User: The target is Phage tail assembly chaperone protein, E, or 41 or 14, from Hyphomicrobiales.

Target sequence: MTKTIQLKTPIEHNGTTYTELTFREATTGDVATAEAVGGGDFMQTLAIVASITGVPLPAIRQISMREFKRLAEEVKDLLGESEESAA

Starting minibinder: SLLRRFAYFILALSVIEALEEGMDEDEFYDAAAKILKKFMKENGEDDAEKVVNMVVFGVEFYYEDSDLSEEDREKIIKEFRKRLMKKLKEKLQ

Folding the sequences together gives this model.
Amino acid sequence: MTKTIQLKTPIEHNGTTYTELTFREATTGDVATAEAVGGGDFMQTLAIVASITGVPLPAIRQISMREFKRLAEEVKDLLGESEESAA
Amino acid sequence: SLLRRFAYFILALSVIEALEEGMDEDEFYDAAAKILKKFMKENGEDDAEKVVNMVVFGVEFYYEDSDLSEEDREKIIKEFRKRLMKKLKEKLQ
């Protein structure tokens, strides 16, 4: 299951512009990739978002705090469905 | 879990939103502590220090792009942690 969320303010990195983010179901690999980035839990959550969406972390860091809160709330529901099924 | 990681992420963003409102300092800490208390109740979290620390990580990120020196940012973060923890514990009593 995937969920696509539109960005009110486009973000860009290395000449590629992103107007939306598409979230797939997260895997343990996404968490492991984020832990390799280091930093605190907040930065690692940004890295998880980058891993799941396939959007580079530098671009993810450009999202405004207000927009990111809206995005995170929508994604939380998707993640809850995935974790509920986990065995 | 990943769900709880995102819940803490959203909590930090909510406190940052309150920072951007430009409230009086005392009003801000009262509001922020209420946000944290509500989060703890809704998510069954009993560890006030954990909740405050998770928010502090987000506030550190918020100040990363500021005009402030590294020394000034560290001073602000240290005071923020102290005052938020104090206010939250008062509300949990």

Expert: All structures and binding changes here are computed predictions, not experimental observations.

User: The first round makes L2V+F9M+L13T in the binder's first helix. L2 touches target I48 and L79, while F9 and L13 share target F42 and F68. What happens?

Expert: Predicted affinity falls, and no reliable binding pose emerges. Shrinking several hydrophobic side chains probably weakens the packing, though no single mutation can be blamed.

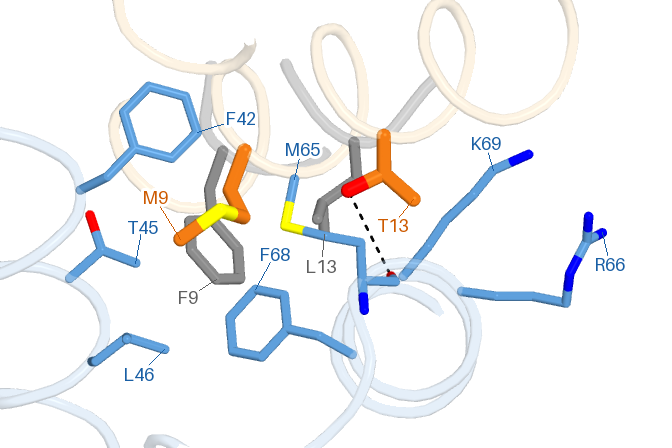
F9M and L13T near target F42, M65 and F68, with old side chains gray, new ones orange and target residues blue. The close-ups each come from a single predicted structure, whose polar contacts are dashed; the text counts only contacts that most of the models share.

User: What about F57S, in the third helix, where the phenylalanine rests against target G40?

Expert: It is predicted to be beneficial and becomes the current lead. Serine hydrogen-bonds to the backbone of target D41 and F42. A small hydroxyl seems to suit this exposed backbone better than a bulky ring.

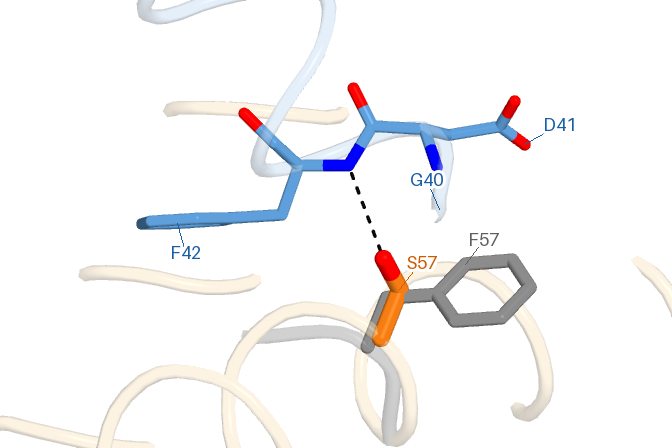
F57S beside target G40, D41 and F42.

User: Next is M54A+F61Y, in the same helix. M54 touches target D41 and F42, and F61 lies against target F42, M43, L46, R61 and M65.

Expert: Predicted affinity rises, so both mutations join the lead. Binder Y61 keeps the ring's packing and adds a hydrogen bond to target R61, which also gains a salt bridge with binder D65. A54 has no lasting contact, and binder L3 loses a backbone hydrogen bond to target E83. The new polar links may explain the gain, but neither mutation is tested alone.

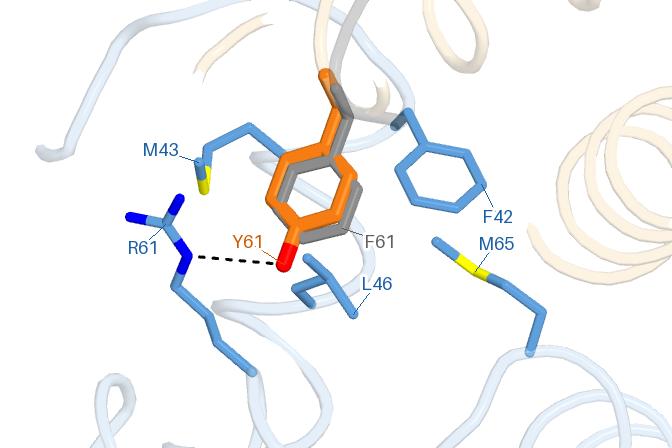
F61Y among target F42, M43, L46, R61 and M65.

User: And S1G+L13K+E64R? S1 grazes target E83, L13 packs against target F42, M65, F68 and K69, and E64 forms a salt bridge with target R61.

Expert: Predicted affinity decreases sharply, with no dependable pose. Plausibly, lysine brings charge into a hydrophobic patch while arginine turns attraction to target R61 into repulsion.

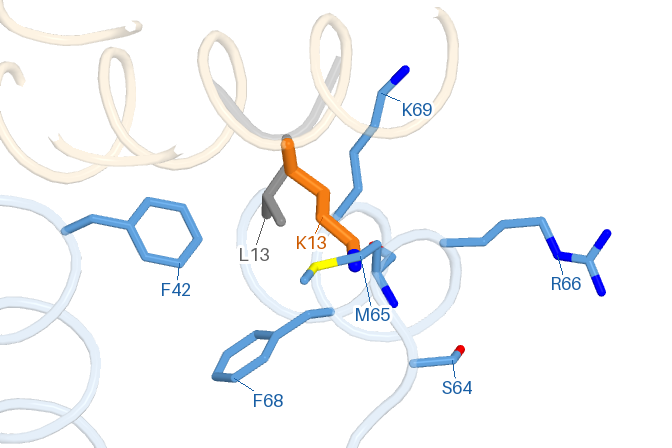
L13K laid onto the earlier design's pose, near target F42, M65, F68 and K69.

User: How does L3G do? That leucine touches target K76 and G80.

Expert: It is predicted to be neutral, and the lead stays. Glycine makes no persistent contact, suggesting that this leucine contributes little.

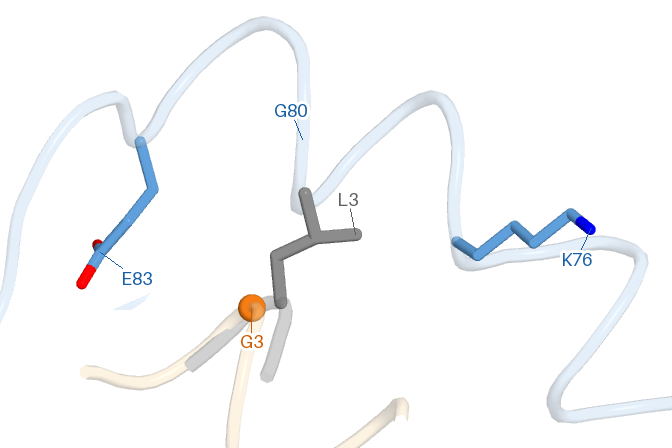
L3G near target K76, G80 and E83.

User: Now F6A+L13F. F6 sits against target T45, V49, A72 and L79, and L13 against the patch around target F42 and F68.

Expert: The pair ranks far lower, and its placement is uncertain. Alanine probably leaves a hydrophobic hollow unfilled, and the larger ring at 13 may also fit poorly.

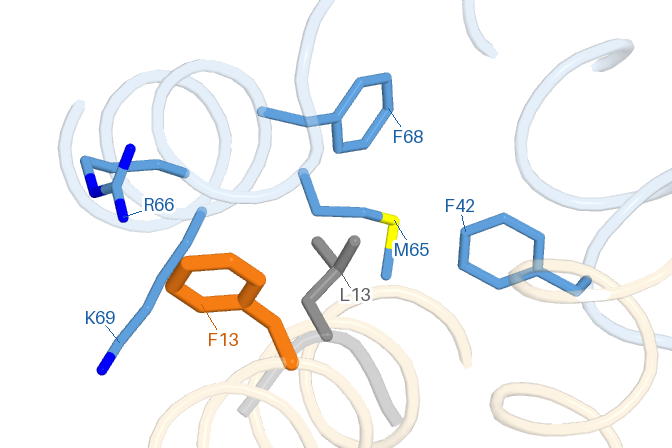
L13F beside target F42, M65, F68 and K69.

User: What of L13R+S57A? It replaces that same leucine and the serine bonded to the backbone of target D41 and F42.

Expert: Predicted affinity drops steeply, leaving no trustworthy pose. Alanine lacks the hydroxyl, and arginine would put positive charge among nonpolar groups and near target K69. Either could be costly.

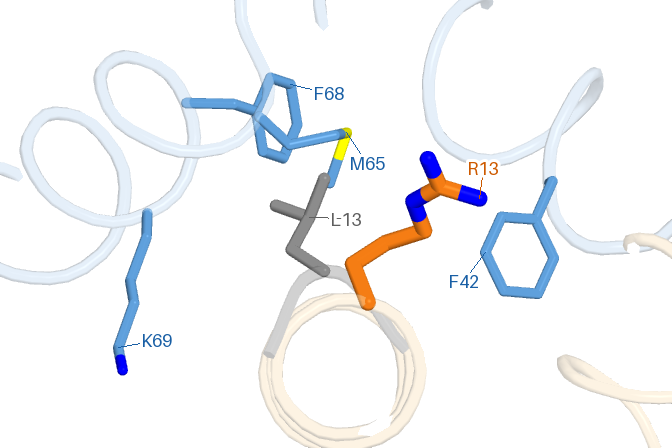
L13R near target F42, M65, F68 and K69.

User: Then L3Q+L13A+Y61H. L3 touches target K76 and G80, while L13 and Y61 share target F42 and M65, with Y61 also bonded to target R61.

Expert: This is predicted to be strongly deleterious. On the target, Q3 keeps only G80, A13 keeps only K69, and H61 loses M43, M65 and the hydrogen bond. Binder R5 and I10 pick up target Q44 and K69, but that apparently cannot replace the hydrophobic packing.

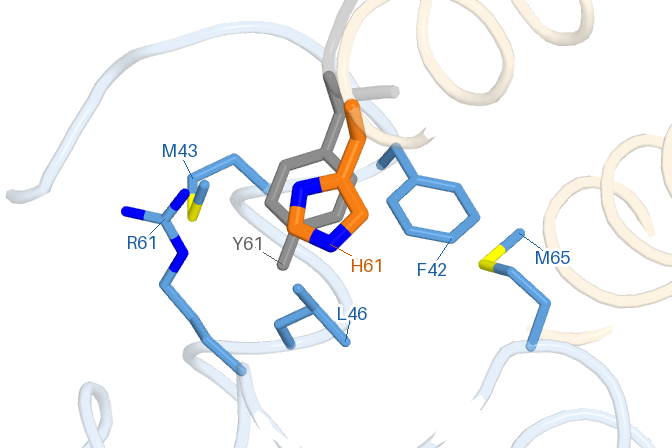
Y61H among target F42, M43, L46, R61 and M65.

User: What about E42K, in the binder's second helix, where the glutamate has no regular target contact?

Expert: Predicted affinity is essentially unchanged, so the lead stands. Lysine makes no lasting contact either, which probably explains why reversing the charge matters so little.

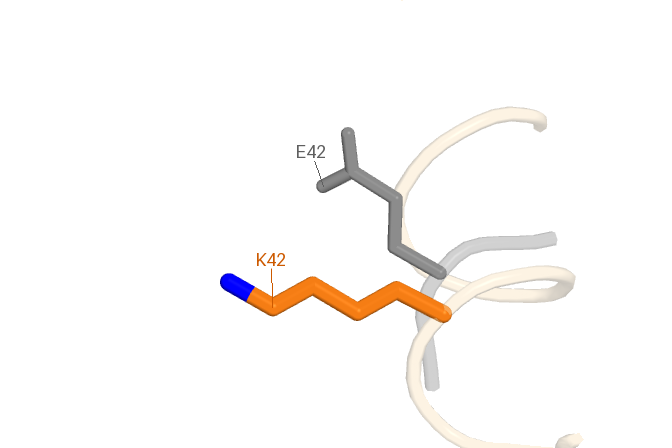
E42K, with no target residue close enough to draw.

User: And S1D, at the binder's N-terminal tip, which just brushes target E83?

Expert: It ranks lower. Aspartate still only brushes E83, and binder I10 gains contact with target K69. Repulsion between the acids is possible, but the contacts offer no clear explanation.

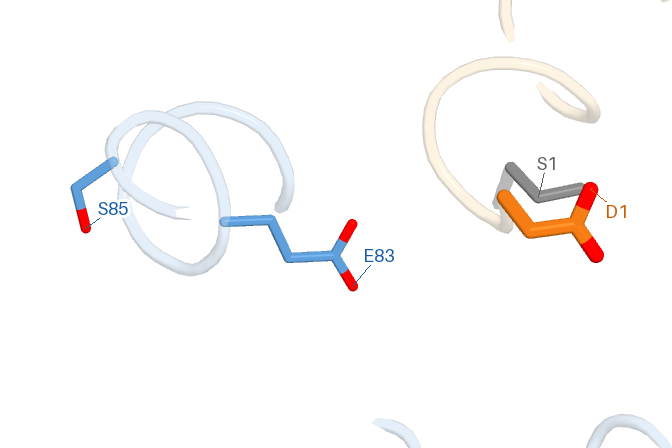
S1D near target E83 and S85.

User: Next, S1K+L3F+L13K. S1 is by target E83, L3 on target K76 and G80, and L13 on the target's F42 and F68 patch.

Expert: Predicted affinity falls a long way, and the binder finds no convincing pose. L13K also appears in an earlier steep loss, making charge there the leading suspect, though it is not isolated.

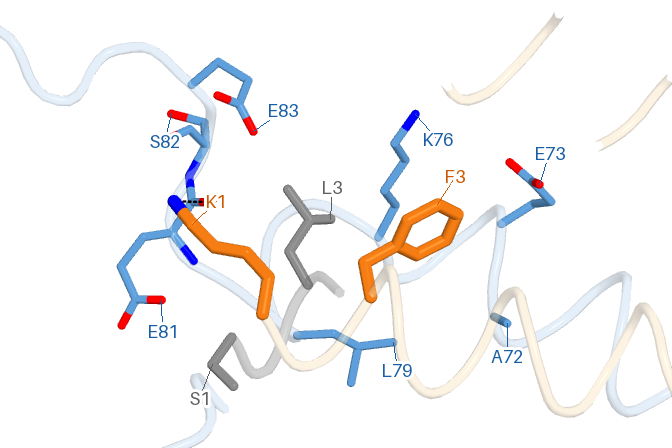
L3F and S1K near target K76, L79 and E83.

User: How about A7Q+F9M+E17I, all in the first helix? A7 grazes target K76, F9 touches target F42, T45, L46, F68 and A72, and E17 forms a salt bridge with target K69.

Expert: Predicted affinity increases, and this becomes the current lead. Q7 rests on target K76, M9 keeps target F42, T45 and F68, and I17 lies against target M65, R66 and K69. Binder I10 gains target K69, and binder E21 forms a salt bridge with target R66. Arginine and lysine have long nonpolar stems, so packing against them may outweigh the lost salt bridge, although the mutations share the credit.

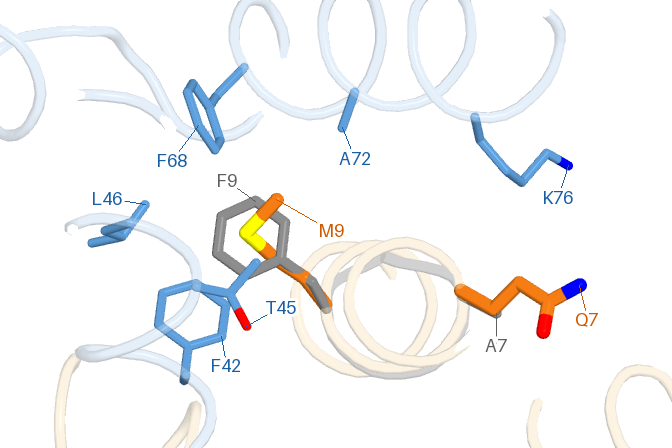
F9M and A7Q near target F42, T45, F68 and K76.

User: Now L3V+R5N+L13F. L3 touches target K76, L79, G80 and E83, R5 pairs with target E35 and touches I48, and L13 occupies its usual patch.

Expert: The variant ranks far below the lead. V3 keeps only target G80, and N5 merely grazes target T45. F13 retains leucine's partners and binder Y62 gains target M65, but binder I17 loses target M65 and K69, and the bridge from binder E21 to target R66 disappears. The ring may displace that end of the helix, and losing R5's salt bridge may add to the cost.

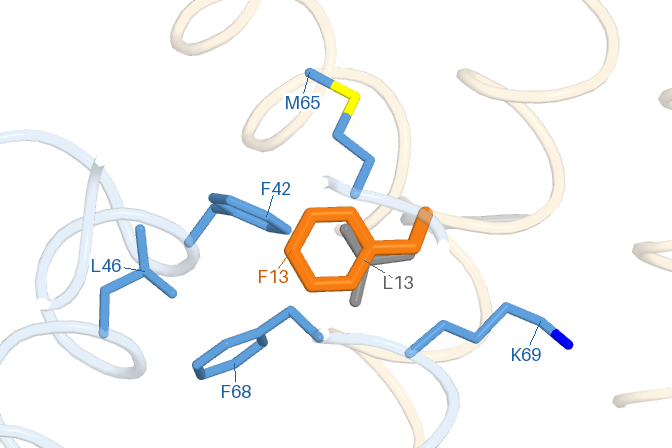
L13F among target F42, L46, M65, F68 and K69.

User: What does M9F+I16V do? M9 touches target F42, T45 and F68, and I16 touches target M65.

Expert: It is predicted to be neutral and is not kept. F9 regains target L46 and A72, and V16 still reaches target M65. Both positions seem to tolerate these hydrophobic alternatives.

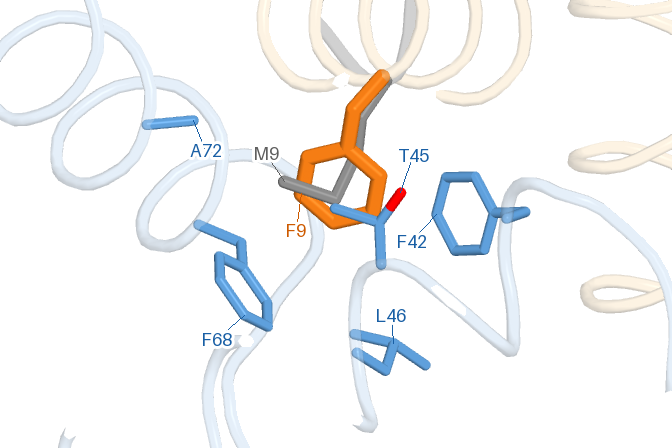
M9F among target F42, T45, L46, F68 and A72.

User: And L2F, where the leucine lies against target I48 and L79?

Expert: Predicted affinity decreases. The ring keeps target L79 but trades I48 for A26 and V31, perhaps because it is too large for leucine's place.

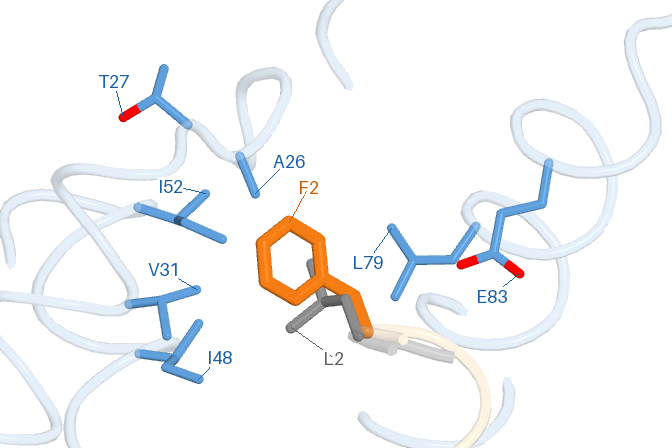
L2F near target A26, V31, I48 and L79.

User: Next is L13Q+S57A+Y61F. L13 packs around target F42 and F68, S57 bonds to the target backbone at D41 and F42, and Y61 bonds to target R61.

Expert: The combination is predicted to be highly deleterious. Q13 loses target F68, A57 hardly reaches the target, and F61 loses the hydrogen bond and target M65. Binder S14 and E21 lose their links to target K69 and R66. Binder R5 and Y62 gain target Q44 and M65, apparently too little to offset the missing hydroxyls and weaker packing.

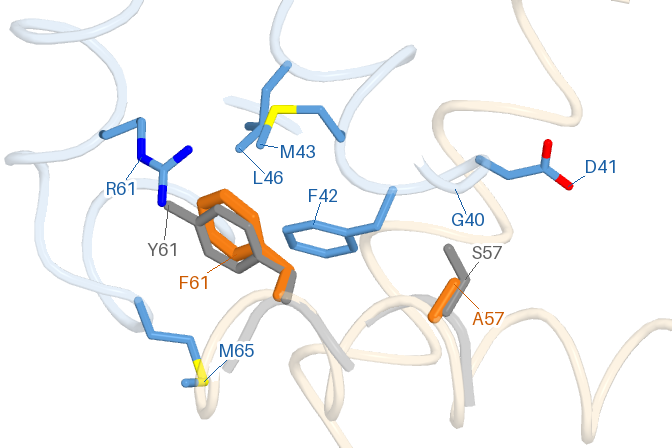
Y61F and S57A near target D41, F42, R61 and M65.

User: What about M9F+I35K? M9 sits on target F42, T45 and F68, while I35, in the second helix, has no stable target contact.

Expert: It ranks about level, so the lead is retained. F9 again adds target L46 and A72, and K35 stays off the interface. Binder I16 gains target F42, while binder S14 loses its bond to target K69. Together with the other M9F round, this suggests F9M contributes little to the earlier gain.

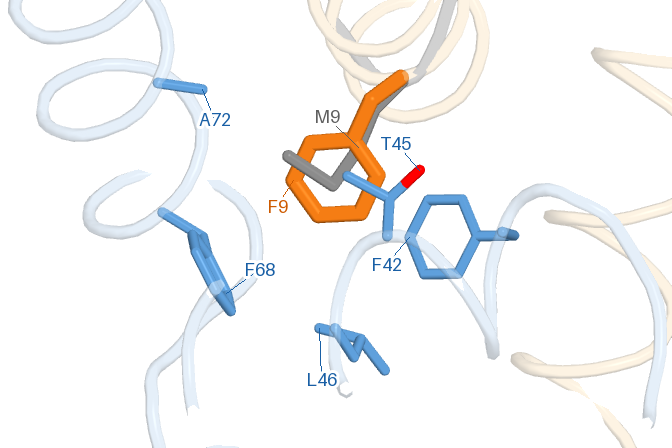
M9F beside target F42, T45, L46, F68 and A72.

User: Which design is best overall, and what does this target want?

Expert: The best carries A7Q+F9M+E17I+M54A+F57S+F61Y. It ranks far higher than the start, with a confidently predicted interface.

Final sequence: SLLRRFQYMILALSVIIALEEGMDEDEFYDAAAKILKKFMKENGEDDAEKVVNAVVSGVEYYYEDSDLSEEDREKIIKEFRKRLMKKLKEKLQ

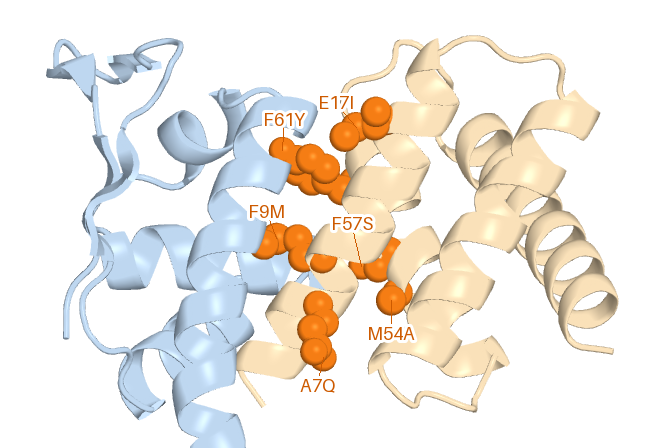
The final complex, with the target pale blue, the binder pale orange and side chains that differ from the start as orange spheres.

The predictions favor a hydrophobic face on the binder's first helix: leucine at 2 against target I48 and L79, phenylalanine at 6 against target V49 and A72, and methionine or phenylalanine at 9 with leucine at 13 against target F42 and F68. Every replacement of L13 ranks lower, though always alongside other mutations. The best design extends this face with Q7 and I17, and flanks it with salt bridges from binder R5 and E21 to target E35 and R66.

On the third helix, they favor serine at 57 for the backbone of target D41 and F42, tyrosine at 61 for both packing and hydrogen bonding, and acids at 64 and 65 facing target R61. Binder positions 3, 35 and 42 appear tolerant. They argue against aspartate at 1 and phenylalanine at 2 and, less directly, against shrinking F6, replacing L13 or removing the hydroxyls at 57 and 61.